Redesigning a minibinder for an FMN-binding protein

The target was an FMN-binding protein from a candidate division KSB1 bacterium.

Target sequence: MIPKTNVVSAMLILGLSASMSVAGNPSGLTRQDCRQIFPGTNSSEAVRTLGSGVQWTEAWEQGSWGPAEEFRGYIFFKSQQHEGKTISVLVGVTNTGTIASVKVKGLAGVDEEFLAQFCGKSVQQNFALARTPEDLLSVPEKIRMMQGNLVLSESIVLAVNDIAPAANQVLN

Starting binder sequence: PPLSPEERERSEQINRRMRRARRQRIQAAVDADEEYPGYPPGEEEDEEDEDAPFRKLSAAELRARYL

Predicted complex (target, then binder):
């Protein structure tokens, strides 16, 4: 029996706030992660780990009937430390090597406009952080830092750059 | 930015190769009576836990869905 009540109607006032111990594994890969990286994803391959420690999988969309399948892209990710917490930077890469999206797990409130700067660019680009507006005037391809958060901005840029060798190995 | 015609054709060729390779891997798992990771969510599972990973499918489930 499928309940007719949708998720919105079943939105409980939860007195049960999840503690940090129940926030899930920030280094794991979930169905929601896959859908957020590549909309339409409803299937994946097993997660593999490269010698560098970068993890990856293939994101797929299977049609509702039969073997109709569409490859959406690769998802690369690696756990790292930020201010004593484990976070994970997830990078979706198309079959042509273009970054489709970037997501950060294990940390709330990461600026989505910052993460969007990577989208549409080659995973092989070797990104640099712009720390001042003058940097952007001279090299407009630089990634503008999040205001008030240079350390996290730099960590994310480095994590995305670390994907390049893994992406080269997997796509080629 | 949208793909050039050359880039689009290369992307389509890659996708065809990836589909063929995945079907071969699924067939190999079925032939070996093994599970295979990654499946579309079931009607009940999809609604309850978005934080869960994709589950493995048995050979029987693979045969029913993919072959």
């Amino acid at each position: 029996m499928i309940p007719k009540t949708n998720v919105v109607s079943a939105m409980l006032i939860l007195g049960l706030s999840a503690s940090m111990s129940v926030a899930g594994n920030p280094s794991g890969l979930t169905r929601q992660d896959c859908r957020q990286i590549f909309p339409g994803t409803n299937s994946s391959e097993a997660v593999r780990t490269l010698g560098s420690g970068v993890q990856w999988t293939e994101a797929w969309e299977q049609g509702s009937w039969g073997p109709a399948e569409e490859f959406r892209g690769y998802i690369f990710f690696k756990s790292q430390q930020h201010e004593g917490k484990t976070i994970s930077v997830l990078v979706g890469v198309t079959n042509t090597g273009t970054i489709a999206s970037v997501k950060v797990k294990g940390l709330a409130g990461v600026d989505e406009e910052f993460l969007a700067q990577f989208c549409g660019k080659s995973v092989q680009q070797n990104f640099a952080l712009a720390r001042t507006p003058e940097d952007l005037l001279s090299v407009p391809e630089k990634i503008r830092m999040m205001q008030g958060n240079l350390v996290l901005s730099e960590s994310i840029v480095l994590a995305v750059n670390d994907i390049a060798p893994a992406a080269n190995q997997v796509l080629n | 930015p949208p793909l050039s015609p050359e880039e689009r054709e290369r992307s389509e060729q890659i996708n065809r190769r990836m589909r063929r390779a995945r079907r071969q891997r699924i067939q190999a798992a079925v032939d070996a009576d093994e599970e295979y990771p990654g499946y579309p969510p079931g009607e009940e599972e999809d609604e309850e836990d978005e934080d869960a990973p994709f589950r493995k499918l048995s050979a029987a489930e693979l045969r029913a869905r993919y072959l």

All structures and changes in binding described here were predicted by a computational model, not measured.

The first variant swapped the binder's D to E at position 49 and F to Y at position 54. The backbone of D49 had hydrogen bonded to target R31, while F54 lay against target R31, C34, N42, S43 and S44. The variant was level with the start by the score and was set aside. E49 added a salt bridge to R31 and Y54 bonded to the backbone of target T41, but these extra loop contacts brought no predicted benefit.

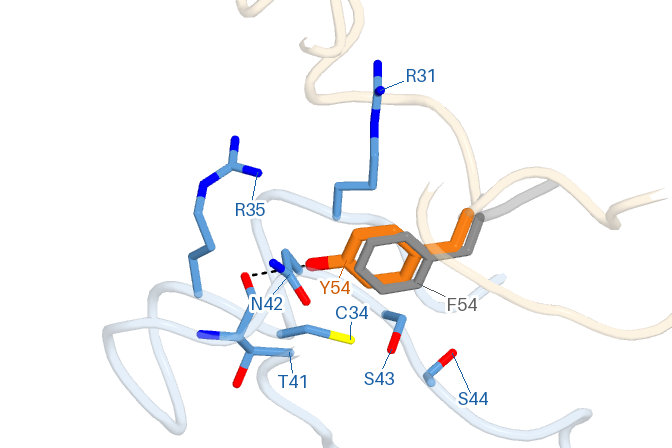
F to Y at position 54, with the old side chain gray, the new one orange, and target residues including R31, C34 and T41 blue. Here and below, any dashes link polar atoms that lie close in one sampled model; some don't hold up in repeat predictions, and the text doesn't count them.

Next came G to E at position 42 and D to E at position 46, both in a binder loop. G42 had no lasting contact, and D46 only grazed target R31. Performance in silico hardly changed, so neither swap was kept. The new glutamates found no steady partner, although binder E48 gained a salt bridge to target R31.

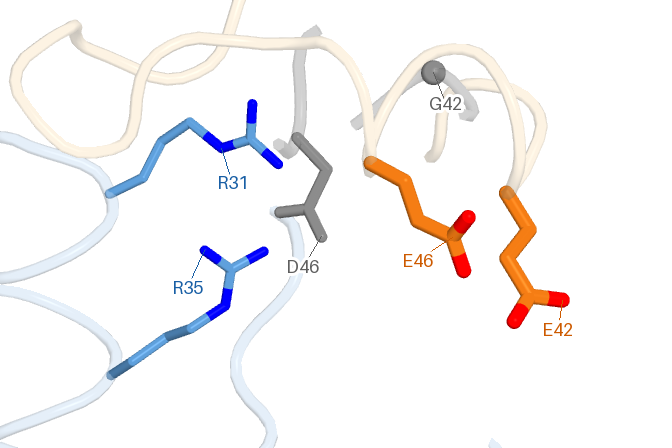
G to E at position 42 and D to E at position 46, with target R31 and R35.

Another variant paired S to D at position 11 with F to L at position 54. S11, in the binder's first helix, had hydrogen bonded to target N95 through both backbone and side chain, and F54 had covered the patch around target C34. This variant was far inferior to the start by the score. It could not be placed reliably on the target, so there were no contacts to interpret. A charge beside N95 may have been unwelcome, but the two swaps could not be separated.

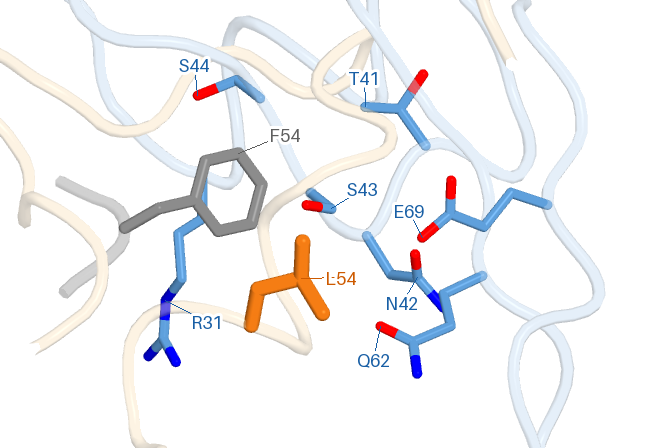
F to L at position 54, with the variant laid onto the earlier pose near target R31, N42, S43 and S44.

The starting design then received R to W at position 19 and P to T at position 53. R19 had rested on target W60 and E69, bonded to the E69 backbone and formed a salt bridge with E70; P53 had brushed target L29, T30 and R31. Predicted stability stayed about the same, and the swaps were dropped. W19 still lay against W60 and E69 without the polar bonds, suggesting those bonds were dispensable.

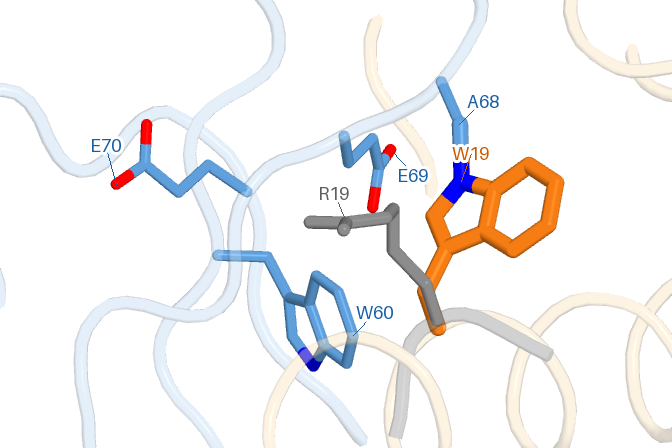
R to W at position 19, beside target W60, E69 and E70.

E to D at position 7 came with R to M at position 23, both in the first helix. E7 had no regular partner, whereas R23 bonded to the backbone of target P67. The result roughly tied with the start, which remained the best design so far. D7 just reached target T96 and M23 made no lasting contact, so the bond to P67 appeared optional.

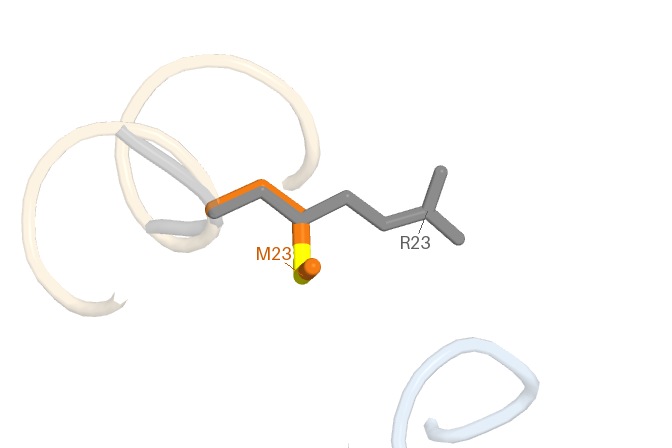
R to M at position 23, with the old binder laid onto the new pose.

The next swaps were E to D at position 50 and Y to R at position 66. E50 had held target Q32 backbone to backbone and formed a salt bridge with target R35, while Y66, in the second helix, leaned on target Q62. The pair made no real difference in silico and was not retained. The shorter D50 preserved both polar links, and R66 lost touch with Q62.

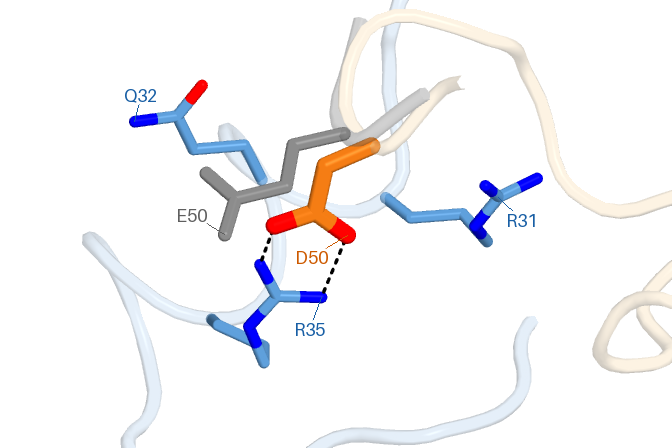
E to D at position 50, with target R31, Q32 and R35.

One variant combined M to Q at position 18, R to I at position 19, Y to E at position 36 and P to V at position 53. M18 had nestled among target E58, W60, F71 and Y74, and Y36 had hydrogen bonded to target E45. R19 had engaged target W60, E69 and E70, while P53 made only glancing contacts. Together the swaps were predicted to destabilize the complex relative to the start. Q18 bonded to Y74 but left E58, I19 kept only W60, and V53 remained peripheral. E36 put a negative charge beside E45. That repulsion and a polar amide in an aromatic patch were both plausible costs.

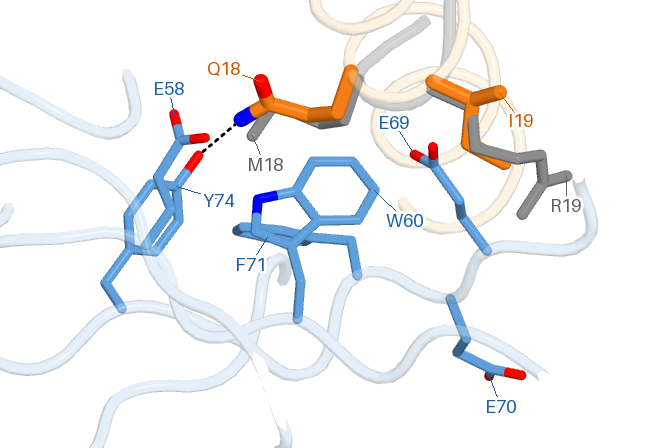
M to Q at position 18 and R to I at position 19, near target E58, W60, F71 and Y74.

Another combined G to M at position 38, Y to I at position 39, D to N at position 51 and F to P at position 54. In the binder's strand, the G38 backbone had bonded to target S43, and Y39 had skimmed target N42 and S43. D51 had lightly touched target T30 and Q32, and F54 had occupied the patch around target C34. This variant outperformed the start in silico and became the best design so far. The binder shifted, with I39 lying against target L29, T30 and R31 and its backbone bonding to S43 and the backbone of S44. Binder P40 gained a bond to target R31, and binder P41 and G42 reached target S64. Since M38, N51 and P54 made only faint contacts, a better seated strand was the likeliest explanation, though no swap was tested alone.

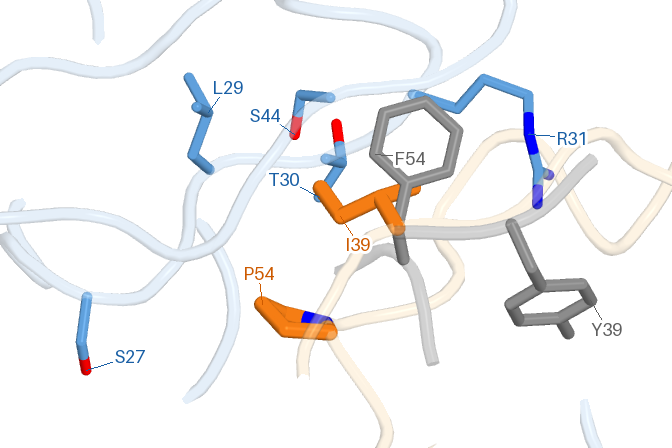
Y to I at position 39 and F to P at position 54, with the old binder laid onto the new pose near target L29, T30, R31 and S44.

On this new background, P to F at position 41 joined D to E at position 49. P41 had sat against target Q62 and S64, while D49 touched target M1 and bonded to R31 through its backbone. The variant underperformed by a wide margin in silico. The pose moved, F41 settled on target N42 and S43, E49 kept only the backbone bond, and binder I39 lost target T30. E49 had been tolerated earlier, so replacing the rigid proline with a bulky ring was the more likely problem.

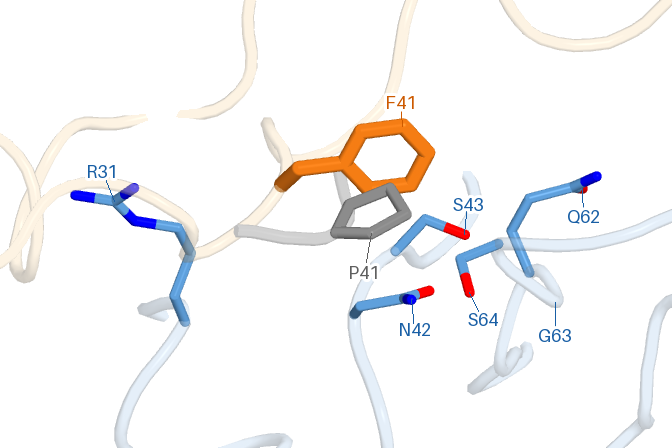
P to F at position 41, with target N42, S43, Q62 and S64.

R to Y at position 23 was then tried with Y to E at position 66. R23 now only grazed target P67 and E69, and Y66 still rested on target Q62. By the score, the result was inferior to the best design so far. The binder adopted a different pose, in which Y23 bonded to the P67 backbone and touched E69, while E66 had no steady partner. Losing the Q62 contact had been harmless before, so that alone did not explain the decline.

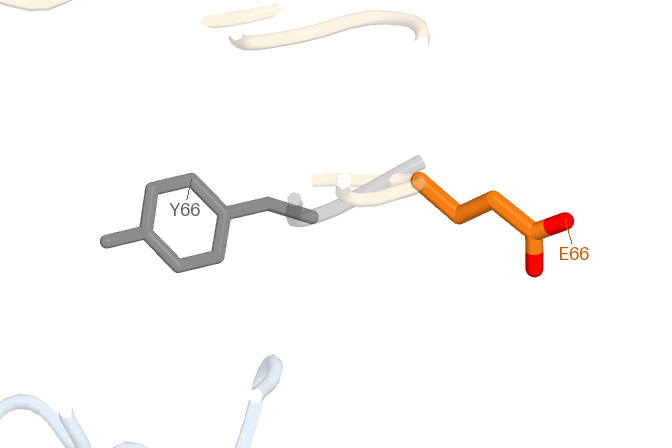
Y to E at position 66, with the old binder laid onto the new pose.

The following variant carried R to E at position 19 and E to N at position 50. R19 had lain against target W60 and E69; E50 had backbone bonds to target R31 and Q32 and a salt bridge to R35. The complex was predicted to be about as stable as before, and neither swap went forward. In a shifted pose, E19 retained W60, while N50 kept the Q32 backbone bond and hydrogen bonded to R35. A neutral side chain apparently sufficed there.

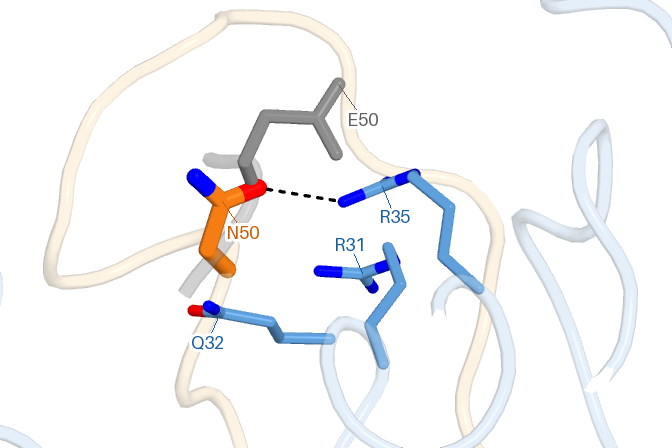
E to N at position 50, beside target R31, Q32 and R35.

Then came I to L at position 14, R to Y at position 22, P to N at position 37 and P to Y at position 40. R22 had rested on target W60, formed salt bridges with E45 and E69, and bonded to Q62. I14 had touched target N95, P37 had touched target A46, and the P40 backbone had bonded to target R31. The combination was predicted to destabilize the complex severely. L14 and N37 kept their partners, but the pose shifted, Y40 traded the backbone bond for simple contact, and Y22 made none of arginine's polar links. Removing a positive charge between two target glutamates probably hurt, and losing the proline at position 40 may have contributed.

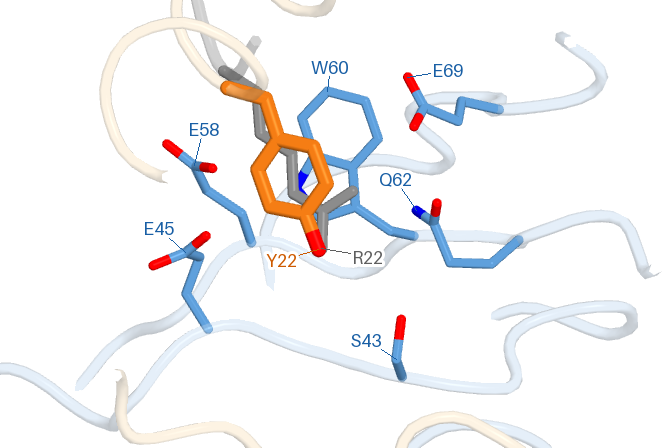
R to Y at position 22, among target E45, W60, Q62 and E69.

P to E at position 37 was paired with G to P at position 42. P37 had contacted target A46, and binder G42 had made a backbone bond to target S64. The variant was superior by the score and took over as the best design so far. Both contacts survived, and binder P42 also met target N42. Binder R22 regained a bond to target S43, and binder R23 formed a salt bridge with target E69. A third consecutive proline may have stiffened the loop in a useful shape, although E37 could share the credit.

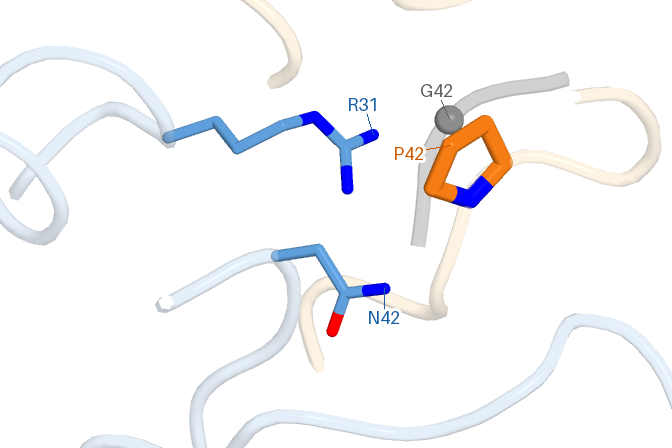
G to P at binder position 42, next to target R31 and N42.

That design received R to Y at position 10, N to H at position 15, E to L at position 37 and A to L at position 52. N15 had hydrogen bonded to target N95 and E37 had rested on target A46. R10 had only brushed target T96, as A52 had target L29, T30 and R31. In silico, the variant underperformed badly. H15 kept the N95 bond and touched target F71, L37 stayed on A46, and Y10 and L52 remained marginal. The contacts did not explain the drop.

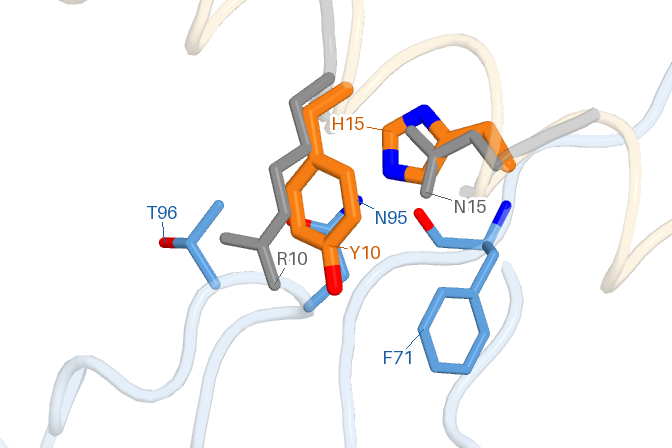
R to Y at position 10 and N to H at position 15, with target F71, N95 and T96.

M to A at position 18 came with I to Y at position 39. M18 had spanned target E58, W60, F71 and Y74, while I39 lay on target T30 and R31 with backbone bonds to S43 and S44. The score placed this variant as inferior to the best design so far. A18 reached only W60 and F71. Y39 preserved the backbone bonds, but its ring lay against target S44 and A46 instead. Poorer coverage of either original patch could account for the loss.

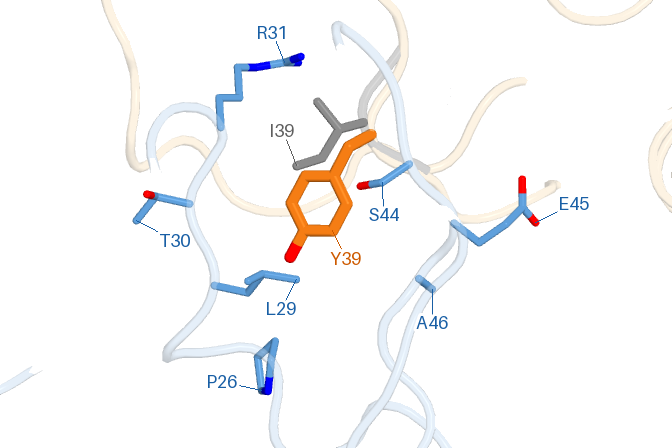
I to Y at position 39, with target T30, R31, S44 and A46.

Another pair was R to L at position 19 and E to K at position 50. R19 had touched target W60 and E69, and E50 had backbone bonds to target R31 and Q32 plus its R35 salt bridge. The score barely moved, and the best design so far stayed in place. L19 kept both neighbours, while K50 lost the salt bridge but retained the backbone bond to Q32. Even reversing this charge seemed tolerable.

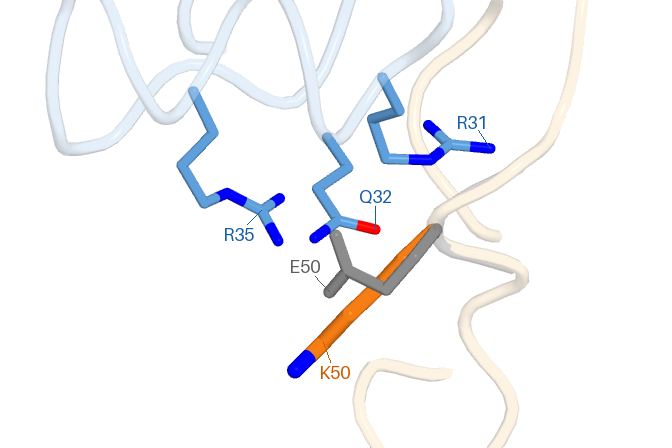
E to K at position 50, near target R31, Q32 and R35.

D to E at position 46 was combined with P to E at position 53. Neither loop residue had a steady contact with the target. The swaps were predicted to stabilize the complex, and both were kept. E46 still had no partner and E53 only grazed target L29 and T30, but binder E48 gained a salt bridge to target R31. A more flexible, more acidic loop may have suited this arginine-bearing surface. However, the same bridge had appeared in the earlier E46 variant without benefit, so it was at most part of the explanation.

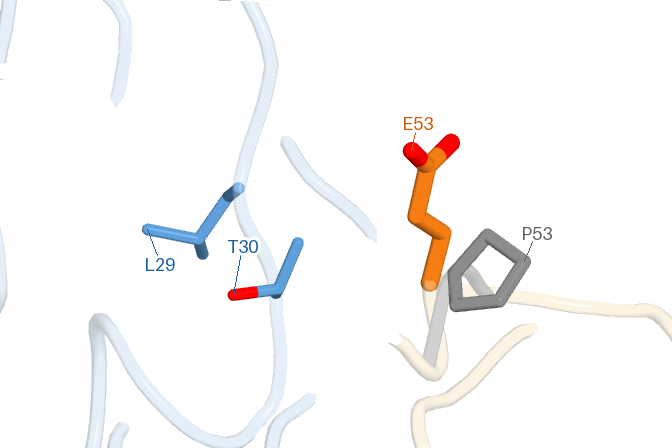
P to E at position 53, with the old binder laid onto the new pose beside target L29 and T30.

That variant was the best overall, far superior to the start by the score and with a confidently predicted interface. Its new residues were E37, M38, I39, P42, E46, N51, E53 and P54.

Final binder sequence: PPLSPEERERSEQINRRMRRARRQRIQAAVDADEEYEMIPPPEEEEEEDENAEPRKLSAAELRARYL

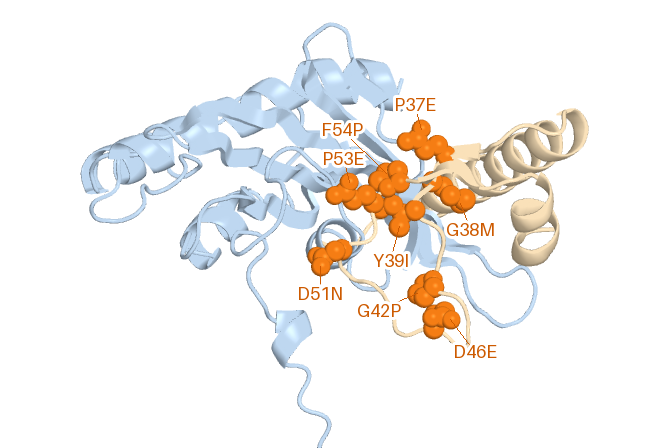
The whole final complex, with the target pale blue, the binder pale orange and the side chains that differ from the start as orange spheres.

For this target, the predictions favored a binder helix with small polar side chains, S11 and N15, facing target N95, and a long hydrophobic M18 against target W60, F71 and Y74. They favored positive charge at binder R22 and R25 to meet target E45, E58 and E69, with a neutral hydrogen bond donor, binder Y36, beside E45. Beyond the helix, they favored a strand bonded to the target backbone at S44 and A46, a branched hydrophobic I39 on target T30 and R31, prolines at positions 40 to 42, and an acidic loop near target R31 and R35. Binder positions 19 and 50 accepted quite different side chains.

The predictions argued against acidic residues at binder positions 11 and 36, a small or polar residue at 18, losing the arginine at 22, and aromatic rings at 39 to 41. Each of these was tried alongside other swaps, so they are likely liabilities rather than isolated causes.